The target is a CYTH domain-containing protein from Mycobacteriales. Its binding site spans several strands, the neighboring loops and a helix, with hydrophobic side chains set among polar groups and exposed backbone.

Target sequence: MTFERRFRLDKLPPLTFSKSVKIRQVYWRLDSSWSIRIRQEDDPGDYRHTITIKGPRSGSGRPEIRTAIFDGIAPIDRAASLEILNNLLGSGKHHSIDKTRHYYEIGAVTWEIDEFHGPHKGLLIAEVHSQDESFIESIEVPAWAAHYEVTADPVYNNENLAYEDDPTWIREK

Starting binder, an 83-residue minibinder: MSEEEKKKKKEEKVLKEMKRHKEVLESLLKGEYPMTIKDIKTIARITIVYVSLSLPFLKVKSEEIDKVYKEMEELYEKIMKLS

Predicted starting complex, target first:
């Protein structure tokens, strides 16, 4: 089980990131509150492509089916494959997230700082996760992240953001 | 590493990933997930279509890959008959 804490940031903190990865995620909601996510990571020299099928939340978790799609082998044409899959699912609109994930290491903690692009431009989310609930609850939150914890706010869930019809509230501080 | 060794290693990676996708279809057919039959069919369709779209770009060809893909098609056909 993975536990997480998430924080909305006002600005990208002036940190030296160990790594930055371009991420595109596309979502399709199904009946019975299941959803399909395709995630594409563009880490130069290491393109990754995964399908995750997520079940409804139930108490402390949600069931998921995850498969890797030919990682480290010549990538499929991203635009064409997404268009074909979107047509099969009967969706006229791509429900997507476009972001850069910056990694920052401090002590035993890895912070992932997501810089959103496109319709969600202006949104910055820092997050940390662990398999150890006590560890995640006890983390000393750095000053650059401490202002606005959004862990429990479903508005900031990536699937919900992808389905947001009018994301202008992101830019309305 | 020789060109023949590189080709064989790439084929092994592709085969491994195809077998993982086949396992998803097997799990769907067995009813291992709490979802509707409609959603089972949708996920099966995405799984097999995505593999079929990926294979031409991977530029690998082998009897084992063809065999696993045919097995996936058979599983897909069974899933589409669920009621």
């Amino acid at each position: 089980m993975t536990f997480e804490r998430r924080f909305r940031l006002d600005k990208l903190p002036p940190l030296t990131f160990s790594k930055s990865v371009k991420i595109r995620q596309v979502y399709w909601r199904l009946d019975s509150s299941w959803s399909i996510r395709i995630r594409q990571e563009d880490d130069p020299g290491d393109y990754r492509h995964t399908i995750t099928i997520k079940g409804p939340r139930s108490g402390s978790g949600r069931p998921e089916i995850r498969t890797a799609i030919f990682d480290g082998i010549a990538p499929i044409d991203r635009a064409a494959s997404l268009e074909i899959l979107n047509n099969l699912l009967g969706s006229g609109k791509h429900h997507s997230i476009d972001k850069t994930r910056h990694y920052y290491e401090i002590g035993a903690v890895t912070w992932e700082i997501d810089e959103f692009h496109g319709p969600h431009k202006g949104l910055l989310i820092a997050e940390v996760h662990s398999q150890d609930e006590s560890f995640i609850e006890s983390i000393e939150v750095p000053a650059w992240a401490a202002h606005y914890e959004v862990t429990a706010d479903p508005v900031y869930n990536n699937e919900n953001l992808a389905y947001e019809d009018d994301p202008t509230w992101i830019r309305e501080k | 590493m020789s060109e023949e060794e590189k080709k064989k290693k790439k084929e092994e990676k592709v085969l491994k990933e195809m077998k993982r996708h086949k396992e998803v279809l097997e799990s769907l057919l067995k009813g291992e997930y709490p979802m509707t039959i409609k959603d089972i069919k949708t996920i099966a369709r995405i799984t097999i279509v995505y593999v079929s779209l990926s294979l031409p770009f991977l530029k690998v060809k082998s009897e084992e890959i063809d065999k696993v893909y045919k097995e996936m098609e058979e599983l897909y056909e069974k899933i589409m008959k669920l009621s």

The binder meets the site with its first two helices and the loop between them. Each step applies swaps to the incumbent, the best design so far. All structures here are computed, and every verdict on binding comes from a prediction about the interface, not a measurement.

## Step 1: K10N/L53M

What happens with asparagine in helix 1 and methionine in helix 2?

Result: The calculation is indifferent, and the incumbent stays. Binder N10 touches target I73 as the lysine did, and binder M53 takes over leucine's contact with target I84.

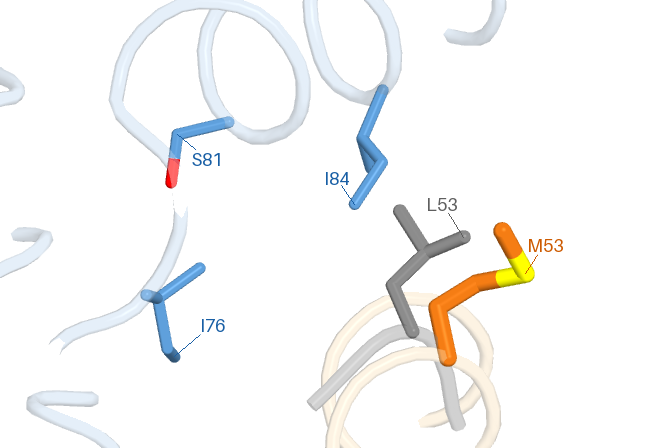
L53M near target I76, S81 and I84, with the old side chain gray, the new one orange and target residues blue. These views use one predicted model apiece and draw its polar contacts as dashes; the text follows the consensus of the predictions, so the two can differ.

## Step 2: M35I/I43V/I46V/Y50A

How does a branched loop residue fare alongside three smaller side chains in helix 2?

Result: The set is computed to be favorable and becomes the incumbent. Binder A50 gives up tyrosine's hydrogen bond to target H49 and rests against target I51 and T67. Both new valines touch target I53, and binder I35 adds target S32 to its W34 contact. The pose shifts, letting binder H21 hydrogen-bond to the backbone of target R66. Less bulk may seat the helix better, though no single swap can take the credit.

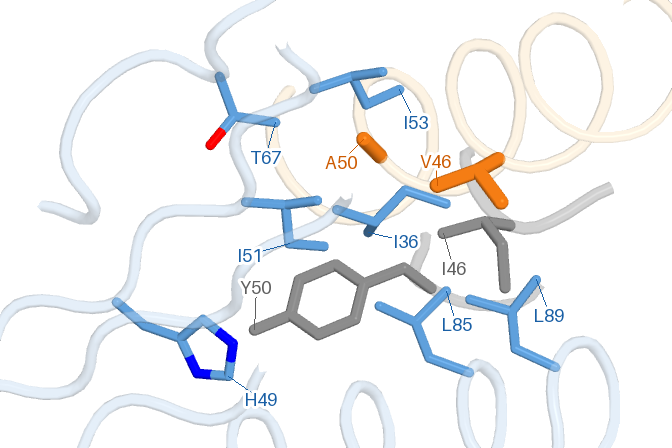
I46V and Y50A among target I36, H49, I51, I53, T67, L85 and L89.

## Step 3: L53M

What does methionine do alone in this new background?

Result: Predicted affinity is about the same, so leucine stays. Either side chain lies against target S81 and I84, suggesting that both supply enough hydrophobic reach.

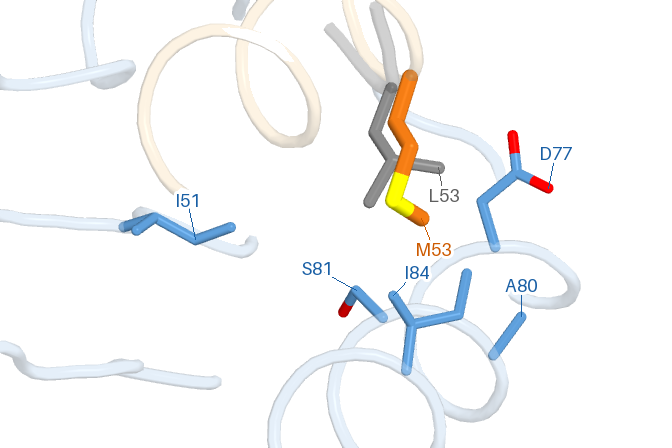
L53M near target D77, A80, S81 and I84.

## Step 4: T47A/K61S

What comes of shortening a helix 2 threonine and a loop lysine?

Result: The pair brings a predicted gain and is carried forward. Binder A47 keeps threonine's contact with target I65, while position 61 has no lasting contact either way. Binder D39 no longer sits close to the like-charged target D31, which might help, but the contacts offer no firm explanation.

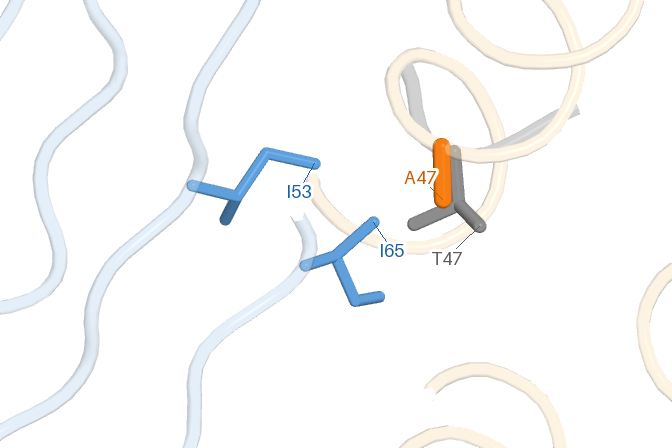
T47A beside target I53 and I65.

## Step 5: Y33M

How does methionine compare with tyrosine in the connecting loop?

Result: The swap is expected to reduce affinity and is dropped. Binder M33 still touches target W34 and P63, but binder A47 loses target I65. A flat ring may fit against tryptophan and proline better than a flexible chain.

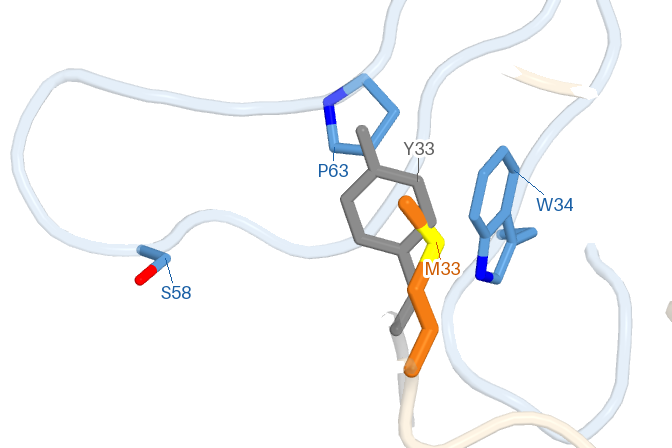
Y33M near target W34, S58 and P63.

## Step 6: D39S/A50Y/L53S/S54V

What if helix 2 takes two serines, a valine and its original tyrosine?

Result: The calculation strongly disfavors the set. Binder D39 had hydrogen-bonded to the backbone of target D31 and S32 and to the S32 side chain; serine bonds only to D31. Binder S53 lets go of target S81 and I84. Binder Y50 and V54 both press on target I69, apparently without making up the difference.

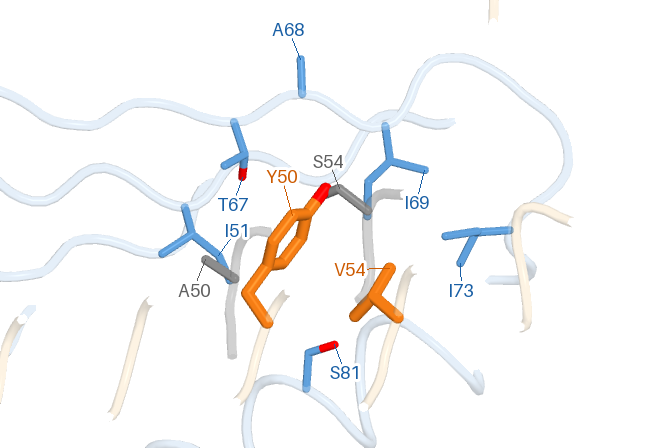
A50Y and S54V near target I51, T67, A68 and I69.

## Step 7: S54A

What does removing this hydroxyl from helix 2 do?

Result: It is computed to be unfavorable, and serine stays. Binder S54 only grazes target T67 and I69, and alanine grazes just I69. Such faint contacts explain little, though the hydroxyl may suit the nearby strand backbone.

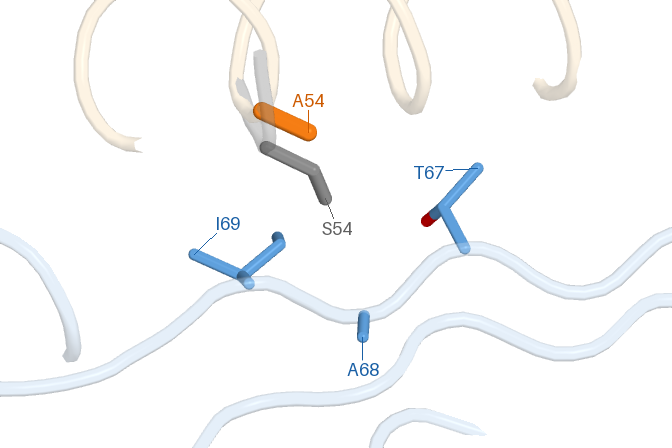
S54A beside target T67, A68 and I69.

## Step 8: V24M/V46F

How does a larger hydrophobic residue on each helix fare?

Result: The predicted loss is large. Binder M24 adds target I53 to its I65 contact, while binder F46 loses target I53. The pose moves, parting binder V43 from target W34 and binder H21 from target R66. The extra bulk may push the helices out of position.

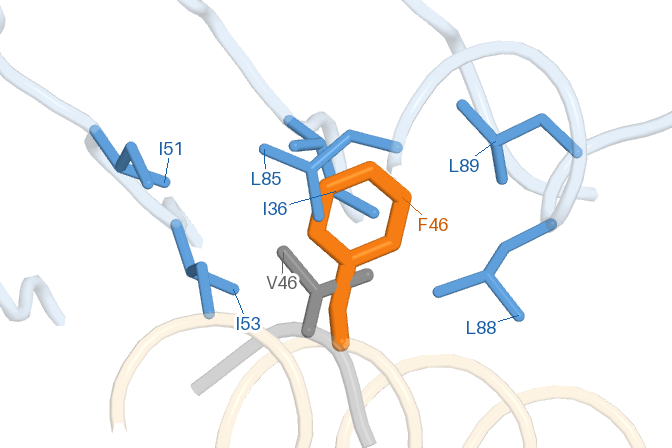
V46F among target I36, I51, I53, L85, L88 and L89.

## Step 9: L28F

What about an aromatic ring late in helix 1?

Result: Phenylalanine is disfavored by the calculation. It contacts target W34 as leucine did, but binder H21 loses target R66 and binder A47 loses target I65. The ring may be too bulky. Binder K38 gains a salt bridge to target D31, which does not rescue the design.

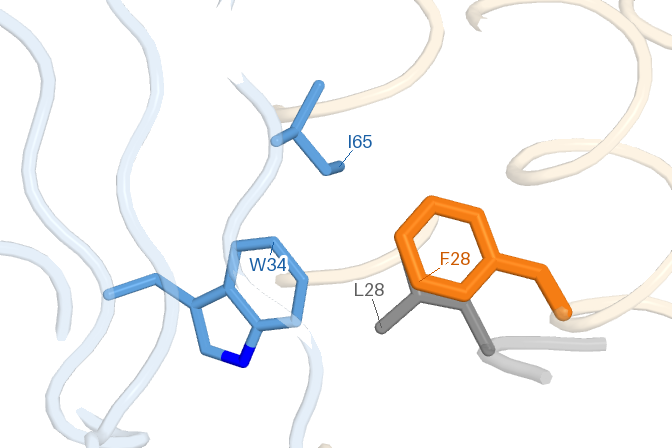
L28F near target W34 and I65.

## Step 10: I35M/A50V

What follows from restoring the loop methionine and enlarging position 50?

Result: Affinity is expected to fall. Binder M35 keeps target W34 but loses S32. Where binder A50 nestled against target I51 and T67, valine merely brushes I51, I69 and F70, and the pose shifts. As in steps 2 and 6, the design with alanine here comes out ahead, though other swaps always accompany the change.

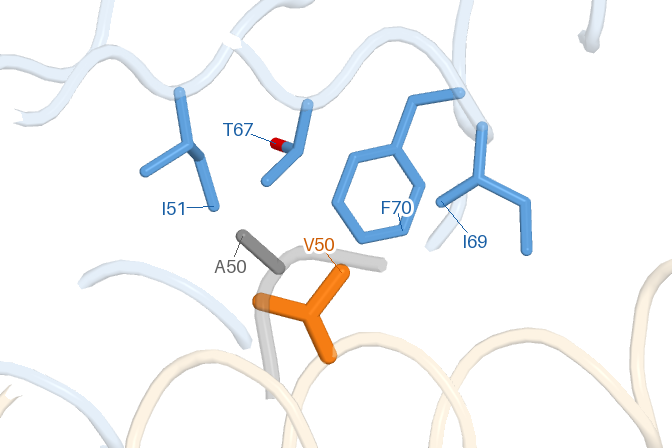
A50V near target I51, T67, I69 and F70.

## Step 11: V49S/L53M

How does the methionine swap behave when paired with a nearby serine?

Result: The pair is computed to be strongly unfavorable. Binder V49 lay against target I84, whereas serine hardly reaches target L88. Binder M53 keeps target I84 but loses S81. Since L53M alone was neutral, the likely cause is a small polar residue facing the target's hydrophobic helix.

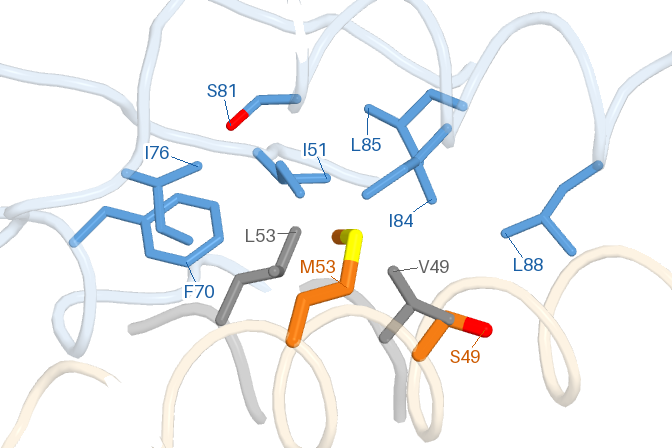
L53M and V49S near target S81, I84, L85 and L88.

## Step 12: H21L/L53V

What do leucine in helix 1 and valine in helix 2 bring?

Result: They bring a large predicted loss. Leucine cannot make binder H21's hydrogen bond to the target R66 backbone, and in a shifted pose it trades target I65 and R66 for T67 and I69. The shorter binder V53 keeps target I84 but not S81. Either swap could be responsible.

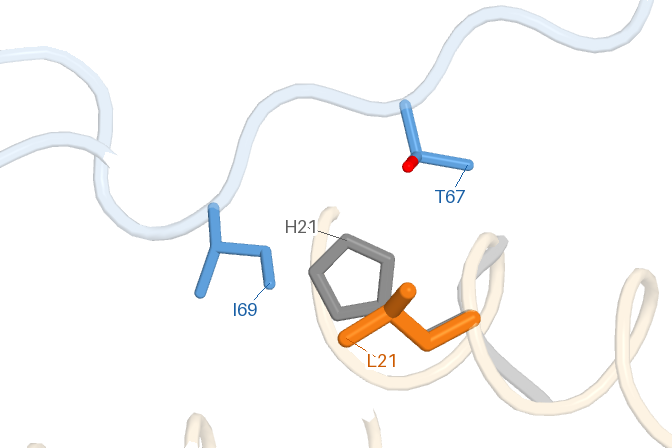
H21L near target T67 and I69, with the old binder laid onto the new pose.

## Step 13: L28I/L58Q

What if one leucine becomes isoleucine and another glutamine?

Result: The pair is expected to enhance affinity and becomes the incumbent. Binder I28 stays on target W34. Binder L58 only skimmed target I69 and D71, but glutamine hydrogen-bonds to the backbone of target A68. Binder S54 now does so too, and binder R20 bonds to the backbone of target E64. These links to the strand plausibly outweigh binder H21's lost bond to target R66.

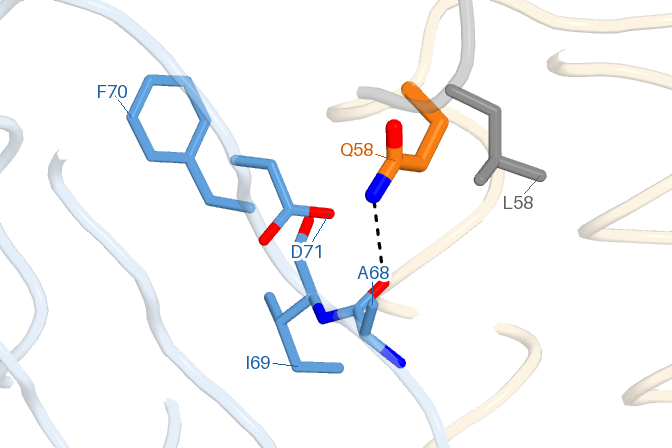
L58Q near target A68, I69, F70 and D71.

## Step 14: V43I/A47G/A50S/L53D

How does helix 2 respond to isoleucine, glycine, serine and aspartate together?

Result: The set is heavily disfavored by the calculation. Binder I43 adds target L30, but binder S50 loses target I51. Binder L53 had covered target I69, S81 and I84, while aspartate scarcely meets I84. A charge against this greasy patch is probably costly, and glycine may loosen the helix.

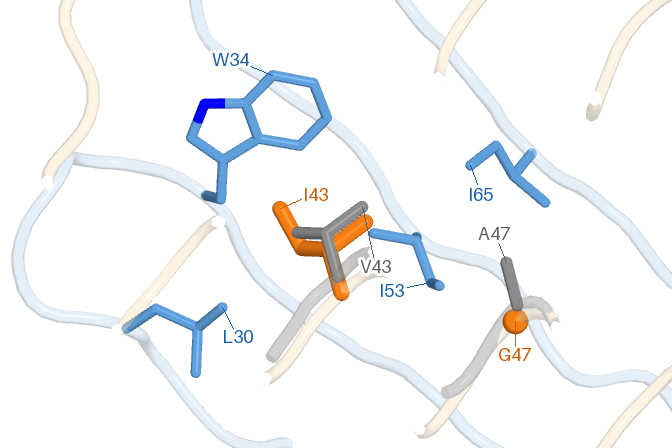
V43I and A47G near target L30, W34, I53 and I65.

## Step 15: Y33F/D39Y/V46S/V51I

What comes of these four swaps across the loop and helix 2?

Result: A large loss is predicted, and the binder cannot be placed reliably, so its new contacts are unknown. In the incumbent, binder D39 hydrogen-bonds to target D31 and S32, and binder V46 sits among target I36, I53, L85 and L89. A bulky ring at the former and a polar group at the latter are plausible culprits.

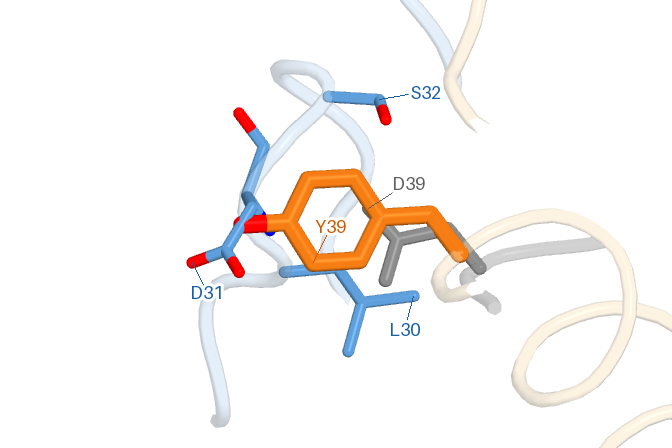
D39Y near target L30, D31 and S32, with the variant laid onto the earlier design's pose.

## Step 16: R20K/I28S/I35L/V49E

How do two conservative swaps fare alongside two new polar residues?

Result: They are expected to reduce affinity sharply. Binder K20 loses arginine's bond to the target E64 backbone, binder S28 leaves target W34, and binder L35 loses target S32. Binder E49 only grazes target L88, where valine made good contact. The pose shifts and binder Y33 also leaves target W34, so the damage may be shared.

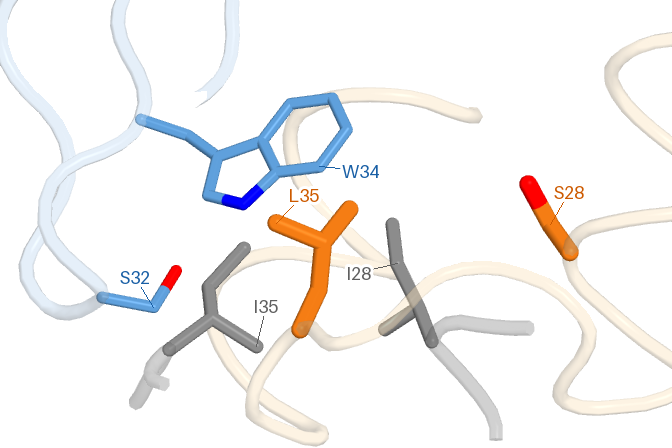
I35L and I28S near target S32 and W34.

## Step 17: V46I/Q58L

What happens when two positions return to their starting residues?

Result: The reversal is computed to be very unfavorable. Binder L58 touches target D71 but cannot form glutamine's bond to the target A68 backbone. Binder I46 adds target L88, yet binder A50 loses target T67 and binder F57 loses target I69 and I76. The missing bond, crowding by isoleucine, or both may be to blame.

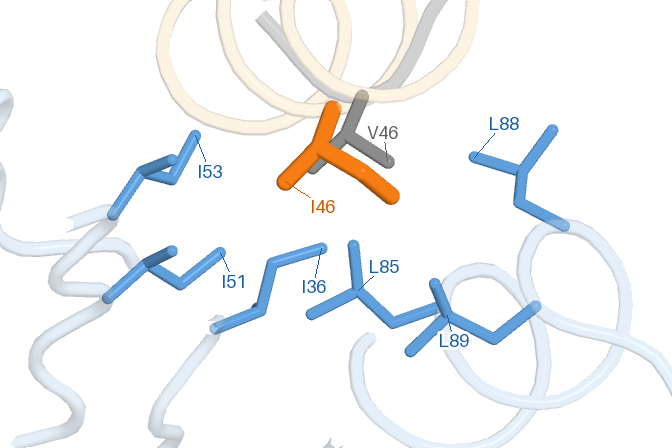
V46I among target I36, I51, I53, L85, L88 and L89.

## Step 18: V51Q

What does glutamine do in place of this helix 2 valine?

Result: The swap is favored by the calculation and is kept. Both side chains only brush target T67, so direct contact does not explain it. Elsewhere, binder H21 trades its hydrogen bond to target T67 for one to the R66 backbone, binder L25 reaches target I65, and binder P34 meets target P56. The benefit may be indirect.

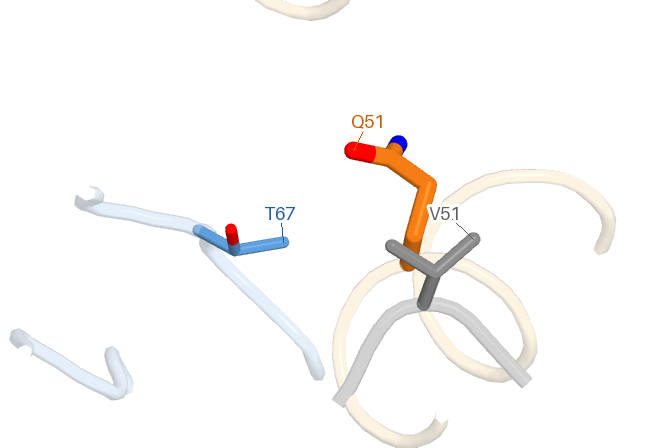
V51Q beside target T67.

## The overall best

The step 18 design carries L28I/M35I/I43V/I46V/T47A/Y50A/V51Q/L58Q/K61S. It shows a large predicted gain over the start, with a confidently modelled interface.

Final binder: MSEEEKKKKKEEKVLKEMKRHKEVLESILKGEYPITIKDIKTVARVAIVAQSLSLPFQKVSSEEIDKVYKEMEELYEKIMKLS

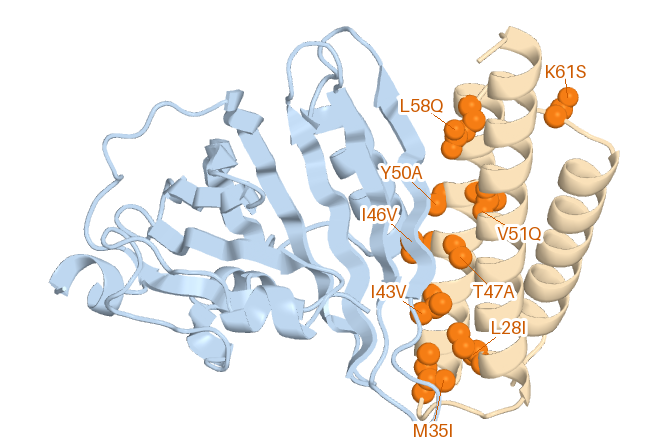
The whole final complex, with the target pale blue, the binder pale orange and side chains that differ from the start as orange spheres.

## What this target wants

The predictions favor compact side chains where helix 2 lies on the target's hydrophobic strands: binder V43, V46, A47 and A50, against target I36, I51, I53, I65 and T67. Toward target I84 and L88, they favor valine at binder position 49 and leucine or methionine at 53. Around target W34, they favor binder Y33 and the branched I28 and I35.

Polar groups are favored along the rim: binder D39 at target D31 and S32, binder H21 by the target R66 backbone, and binder S54 by the target A68 backbone. Glutamine is also favored at binder positions 51 and 58, although Q51 hardly touches the target and Q58's hydrogen bond is not evident in the final model.

The predictions argue against phenylalanine at binder position 28, extra bulk at 46 or 50, and polar or charged residues at 46, 49 or 53. Most of these lessons come from combined swaps, so they are firmer as a pattern than at any one position.